The target was a bacterial CSD (cold-shock domain) protein, possibly just one domain of it: MEMREIGIVKWYDSCGGSGYIARKKGEDVYVHQSAVRSGTVGCYLREGVAVEFTLIEDSEGSRAHDVVLIR

The starting binder was an antibody Fv: VH: QVQLVQSGAEVKKPGSSVKVSCKASGGTFSHQPIHWVRQAPGQGLEWMGGILPISGITDYNQRFKGRVTITADESTSTAYMELSSLRSEDTAVYYCARPGGKHYSTRYFSYWGQGTLVTVSS VL: DIVMTQTPLSLSVTPGQPASISCRSSQSLVTSGGNNKLHWYLQKPGQSPQLLIYFASRRLSGVPDRFSGSGSGTDFTLKISRVEAEDVGVYYCMQSLELPLTFGQGTKLEIK

The site covered target strand residues E5, K10, W11, Y20, V29, Y30, L55, E57, D58, S62 and R63, plus loop residues R23, K25 to D28, and S59 to G61. Below, binder residues always carry VH or VL, and unprefixed residues belong to the target. Numbering is sequential along each chain, so it may differ from standard antibody schemes. All structures and binding effects here were computed, not measured in a laboratory.

Initially, VH CDR1 and CDR2 covered K10, W11 and Y20, while VH CDR3 reached Y20, E27, D28, Y30 and E60. VL made mostly polar contacts, including salt bridges to K25, E27 and E57. Each mutant was built on the current lead, meaning the best design so far.

## Mutant 1

When VH K102E and VL F55K were introduced into the starting design, predicted binding declined sharply. In the parent, the VH K102 backbone hydrogen-bonded to E60, and VL F55 rested against E57. The mutant could not be placed reliably, so its contacts were unknown. A new carboxylate beside E60 may have been repelled, but the lost aromatic ring could also have mattered.

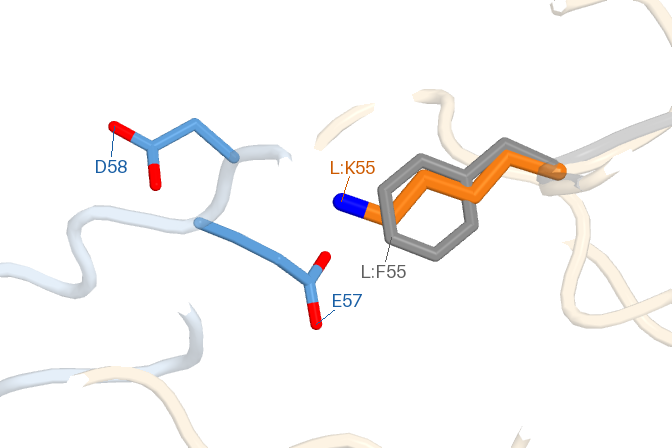
VL F55K laid onto the earlier pose near target E57 and D58, with the old side chain gray, the new one orange and target residues blue. In every panel, a dashed line is a polar contact in that particular model; the discussion ignores those that don't recur across predictions.

## Mutant 2

The model suggested that VH H103Y/S105T enhanced recognition of the target. VH H103 had contacted only Y30, whereas the tyrosine also reached E60 and R63 and shared a backbone hydrogen bond with E60. VH S105 had merely grazed the surface, but threonine settled against Y20, D28, V29 and Y30 and hydrogen-bonded to the S62 backbone.

The larger ring and extra methyl plausibly helped CDR3 fit more closely, outweighing lost packing of VH Y104 on Y20 and VL S32 on E5. Both mutations were carried forward.

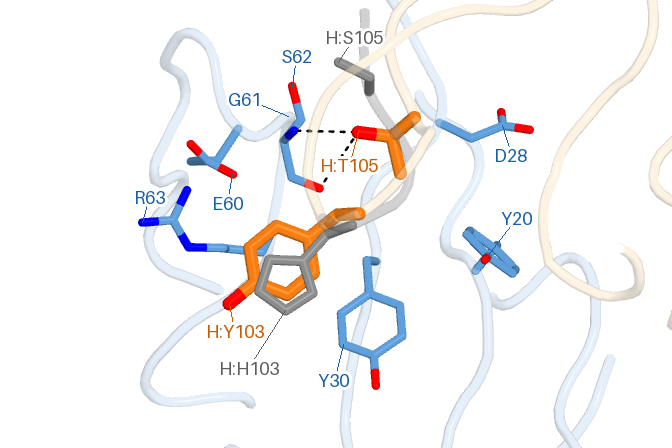
VH H103Y/S105T among target Y20, D28, Y30, E60, S62 and R63.

## Mutant 3

Carrying VH G101E and VL S32Y, the modelled complex appeared far less stable than the current lead. VH G101 had sat at the edge of S59 and E60, and VL S32 had brushed M3 and E5. No dependable pose emerged. Either larger residue might have crowded the interface, and the glutamate added negative charge near an acidic loop.

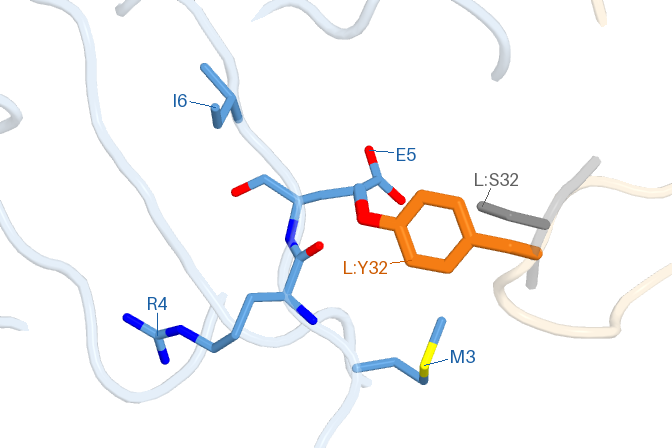
VL S32Y beside target M3, R4, E5 and I6.

## Mutant 4

According to the model, VH R107D with VL Y54T likely diminished binding severely. VH R107 had lain against E27 and hydrogen-bonded to the G26 backbone, while the framework residue VL Y54 covered S59. The mutant's placement was uncertain, but a short acid would be a poor substitute for a long cation beside E27.

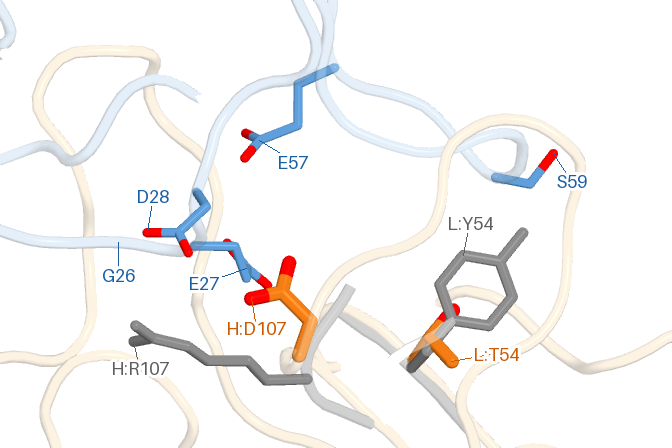
VH R107D and VL Y54T overlaid on the earlier pose, near target G26, E27 and S59.

## Mutant 5

With VH Y103F and VL N35L, the predicted interface was likely worse than that of the current lead. Phenylalanine preserved the tyrosine's contacts and added G61. VL L35 touched E57 and D58 but could not reproduce the asparagine's hydrogen bond to E57, and VL L97 lost its backbone bond to G26. Despite some gains elsewhere, taking a donor away from that carboxylate looked the likelier cause.

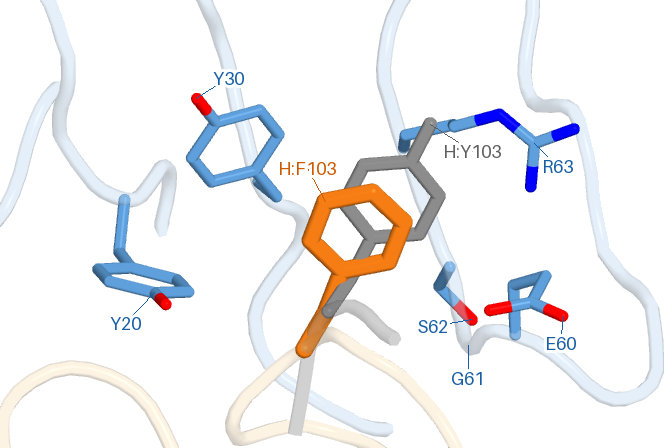
VH Y103F with target Y30, E60, G61 and R63.

## Mutant 6

As for VH L52V/R107P, computed binding suffered badly. VH L52 had leaned on Y20, and VH R107 had engaged G26 and E27. With no trustworthy pose, any explanation was tentative: valine has less reach than leucine, while proline removes arginine's charge and donors and may have distorted CDR3.

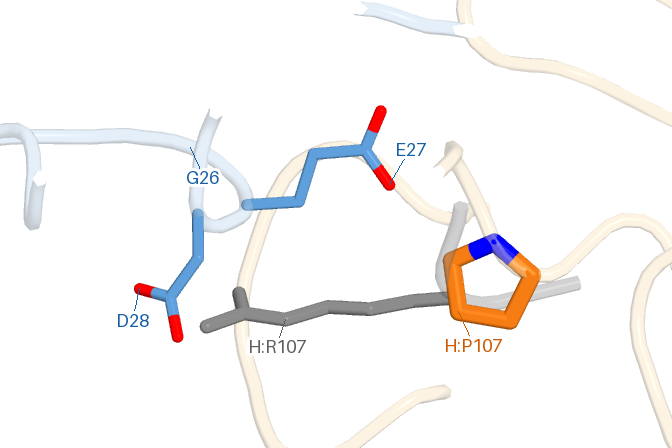
VH R107P next to target G26, E27 and D28.

## Mutant 7

Once VH I54F/G101H went into the current lead, predicted binding fell steeply. VH I54 had packed against W11, and VH G101 had skimmed S59 and E60. The model found no convincing arrangement for the mutant. Both mutations introduced rings, and either could have been too bulky for its position.

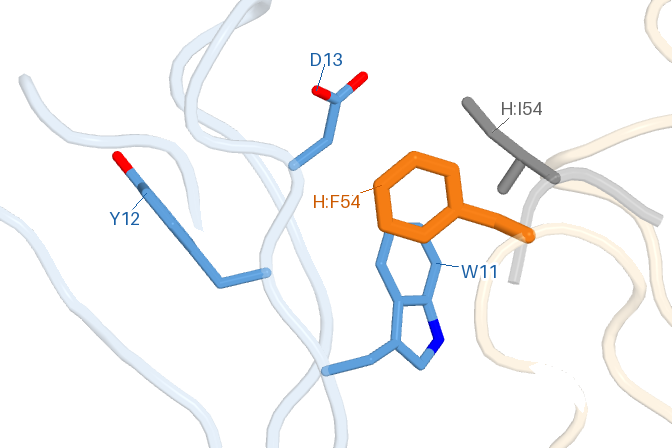
VH I54F near target W11, Y12 and D13.

## Mutant 8

Modelling suggested that VH I54V/Y103F left recognition about the same, and the current lead stayed. Valine still met W11, and phenylalanine retained Y30, E60, R63 and the backbone bond. The hydroxyl of VH Y103 therefore seemed dispensable, which strengthened the suspicion that VL N35L had caused the decline in mutant 5.

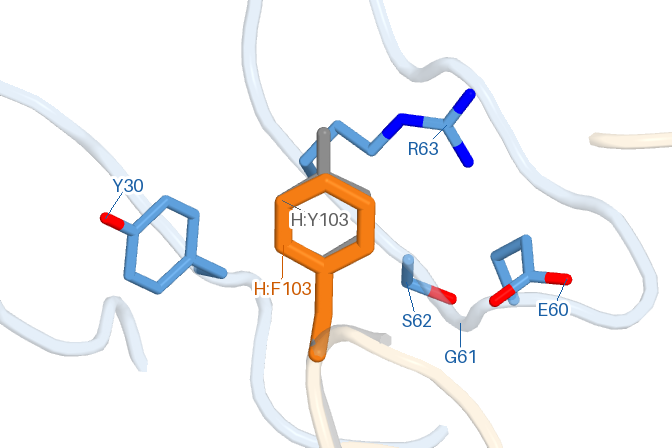
VH Y103F shown with target Y30 and E60 through R63.

## Mutant 9

With VH Y103R and VL Y54T, the computed complex appeared less stable than the current lead. The arginine kept Y30 and E60 and formed a salt bridge with D58, but put positive charge close to R63, where the ring had packed. VL T54 no longer reached S59, and VH K102 lost part of its hold on E60. Repulsion and lost packing may together have outweighed the new ion pair.

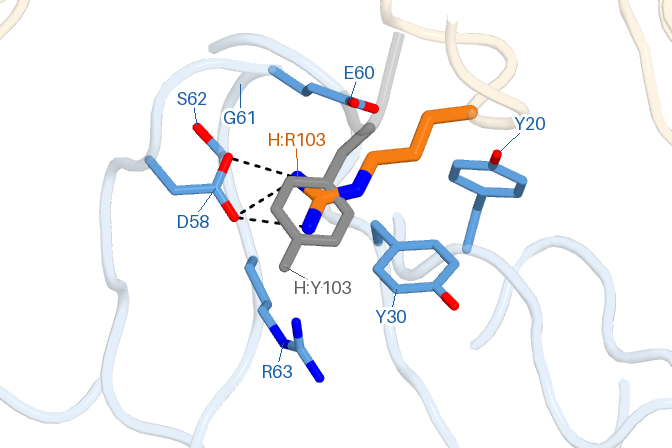
VH Y103R amid target Y30, D58, E60 and R63.

## Mutant 10

Going by the model, VH I54T with VL S96L likely weakened binding greatly. Threonine still contacted W11, and leucine, like the serine before it, only brushed the E27 region. Elsewhere, VH H31 lost its hydrogen bond to Y20, and VH T105 let go of Y30 and S62. A more polar partner for W11, or extra bulk in VL CDR3, may have shifted the fit.

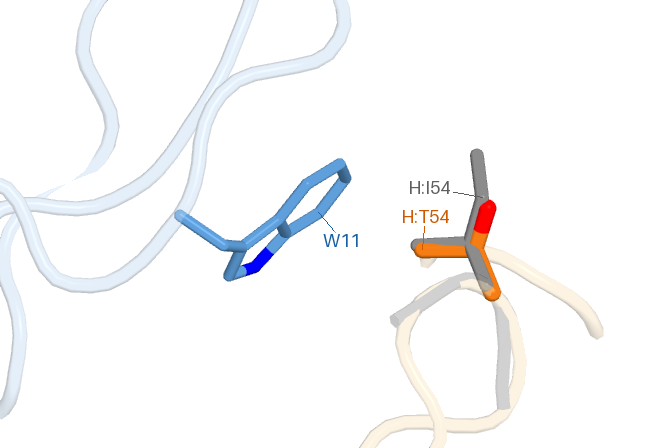
VH I54T beside target W11.

## Mutant 11

For VL T31S/R58K, the modelled interface was likely better than that of the current lead. VL T31 had made no consistent contact, whereas serine hydrogen-bonded to E57. VL R58 had only grazed D58, and the lysine found no steady partner.

VL K37 shifted its packing from E27 to E57 and VL S32 bonded to R23, although the bonds from VH H31 to Y20 and VL L97 to G26 disappeared. The unbranched serine may have aimed its hydroxyl at E57 more easily. Both mutations joined the current lead.

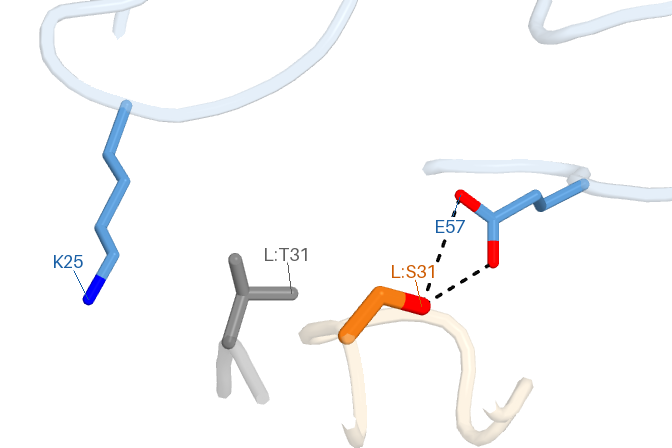
VL T31S with target K25 and E57.

## Mutant 12

In the case of VH T58A/T106S, predicted binding improved, and this mutant became the current lead. Neither residue at VH 58 made steady contact, and VH S106 skimmed E27 and G61 just as threonine had. VH H31 regained its bond to Y20, while VL S32 lost its bond to R23. Contacts at the mutated positions did not explain the gain.

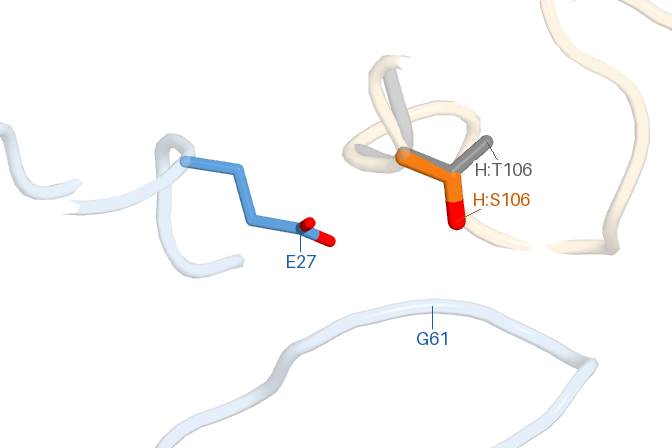
VH T106S near target E27 and G61.

## Mutant 13

When VH S55T/D59I was added, computed binding held roughly steady, and the pair was not kept. Threonine turned a glancing contact with W11 into real packing, while VH 59 still had no regular partner. VL gained packing on E5 and E57, but VH I57 lost K10, so the changes may have cancelled out.

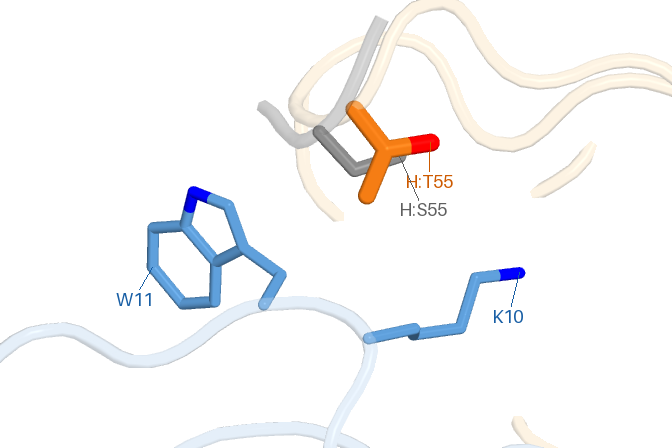
VH S55T alongside target K10 and W11.

## Mutant 14

The model indicated that VH G101Q/Y104L strongly hindered recognition. Glutamine pressed against E60, which glycine had only approached, and leucine lost the tyrosine's faint contact with it. VH K102 gave up a backbone-mediated bond to E60, and VH T105 lost V29. A side chain at VH 101 may have displaced the loop, or VH Y104 may have been supporting its shape.

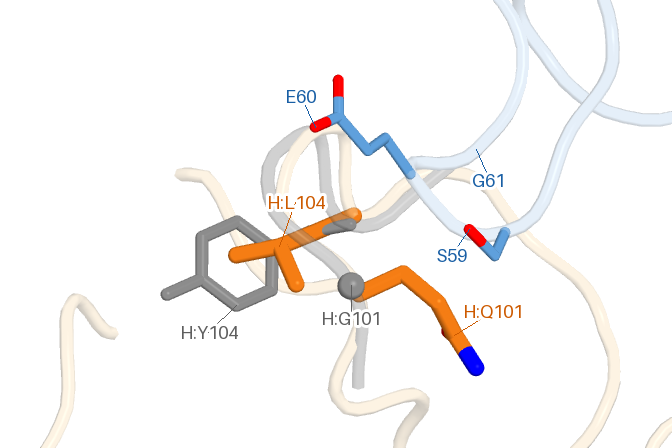
VH G101Q/Y104L by target S59, E60 and G61.

## Mutant 15

Bearing VH I57F and VL S31T, the predicted complex looked much less stable than the current lead. Phenylalanine lay against K10 as isoleucine had. Restoring threonine at VL 31 removed the hydrogen bond to E57, along with VL K37's packing there. This mirrored mutant 11 and supported a preference for serine, though the larger VH side chain could have shared the cost.

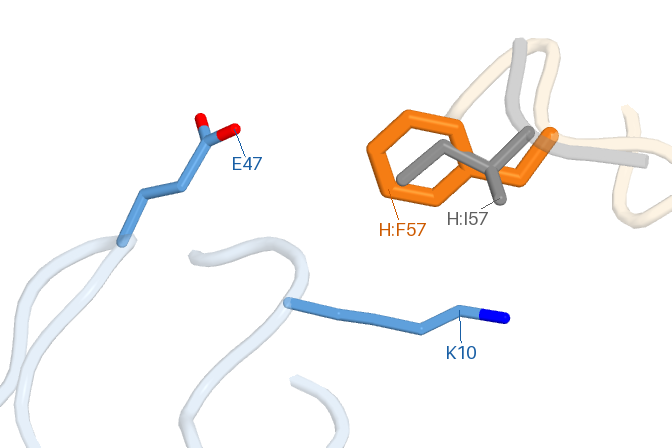
VH I57F with target K10 and E47.

## Mutant 16

By the model's account, VH S55I with VL S31K likely reduced binding substantially. Isoleucine covered K10 and W11 more fully than serine, but VH I57 lost K10. VL K31 gave up the E57 bond and ended up brushing K25, while VL S32 lost its bond to E5. Lysine's charge should have suited E57, but it was perhaps too long to take serine's place.

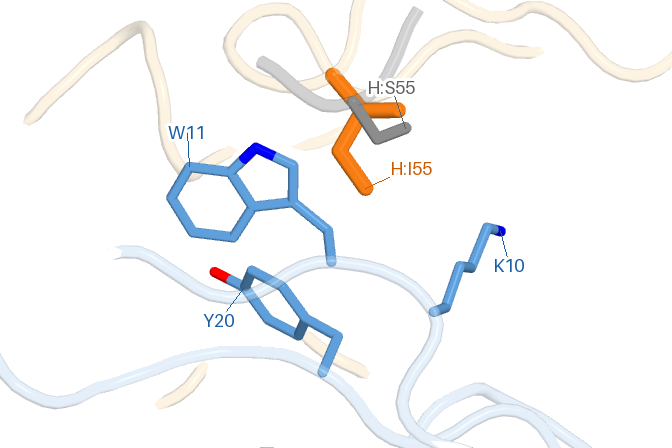
VH S55I near target K10, W11 and Y20.

## Mutant 17

With VH G101R and VL F55L, the computed interface was likely far worse than that of the current lead. Unlike glycine, arginine bonded to the S59 backbone and lay against E60, yet neighbouring VH K102 lost both its packing and its backbone bonds there. VL L55 also lost the phenylalanine's contact with D58.

New contacts elsewhere, including a salt bridge from VH D59 to K10, did not compensate. As with glutamine, a side chain at VH 101 seemed to disturb the backbone pairing next door.

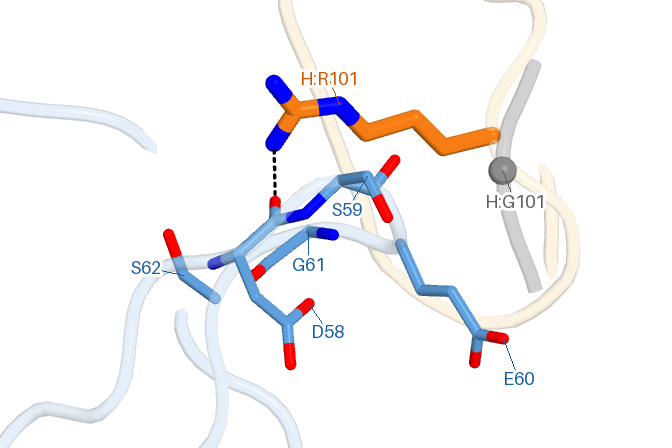
VH G101R along target D58 through S62.

## Mutant 18

As for VH I54V with VL S32T, predicted binding was essentially unaffected, and neither mutation was kept. Valine again maintained contact with W11. Threonine preserved serine's hydrogen bond to E5 and added some packing. Both swaps were probably tolerated because they conserved the chemistry of the existing contact.

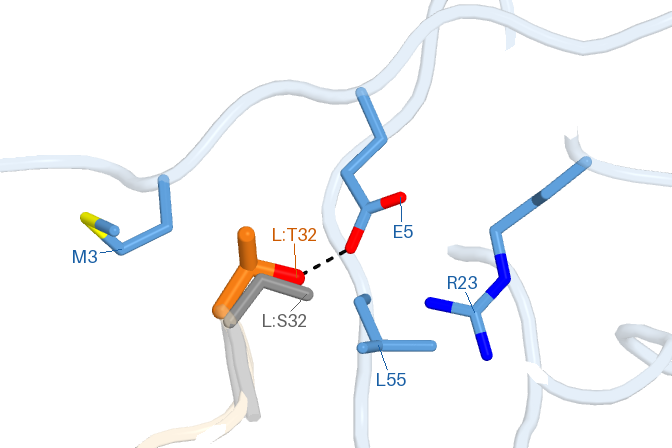
VL S32T among target M3, E5, R23 and L55.

## The final design and what the target wants

The best design overall was mutant 12, carrying VH T58A/H103Y/S105T/T106S and VL T31S/R58K. It was predicted to bind far better than the start, with moderate confidence in the modelled interface.

Its sequence was: VH: QVQLVQSGAEVKKPGSSVKVSCKASGGTFSHQPIHWVRQAPGQGLEWMGGILPISGIADYNQRFKGRVTITADESTSTAYMELSSLRSEDTAVYYCARPGGKYYTSRYFSYWGQGTLVTVSS VL: DIVMTQTPLSLSVTPGQPASISCRSSQSLVSSGGNNKLHWYLQKPGQSPQLLIYFASKRLSGVPDRFSGSGSGTDFTLKISRVEAEDVGVYYCMQSLELPLTFGQGTKLEIK

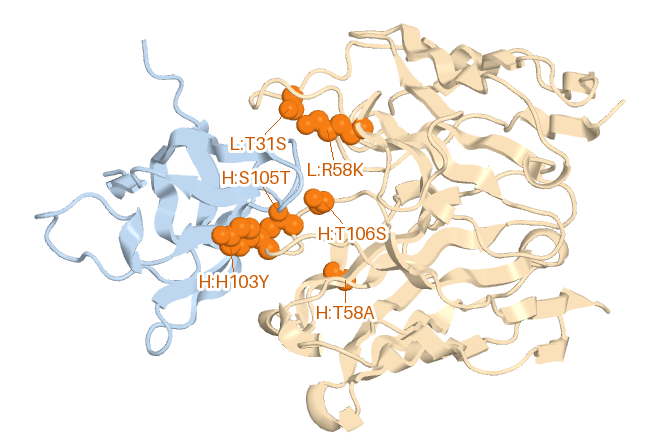
The whole final complex, with the target pale blue, the binder pale orange and side chains that differ from the start as orange spheres.

The predictions favored a VH CDR3 fitted closely between Y30 and the loop around E60. That meant an aromatic ring, tyrosine or phenylalanine, at VH 103, threonine at VH 105, and intact backbone bonds from VH 102 and VH 103 to E60. They also favored keeping glycine at VH 101 and arginine at VH 107, beside E27.

On VL, the preferred arrangement surrounded E57 with hydrogen-bond donors: VL S31, VL N35 and the cationic VL K37. A small hydroxyl residue at VL 32 suited E5, VL E98 paired with K25, and the rings of VL Y54 and VL F55 covered S59 and D58. Over K10, W11 and Y20, the best design kept VH H31 and aliphatic residues at VH 52, VH 54 and VH 57, with valine tolerated at VH 54.

The predictions argued against larger residues at VH 101, acids facing E27 or E60, arginine beside R63, and losing the VL donors or rings. Extra contacts brought no predicted benefit when they came at the expense of the backbone bonds to E60. Because every mutant carried two mutations, these single-position preferences remain inferences.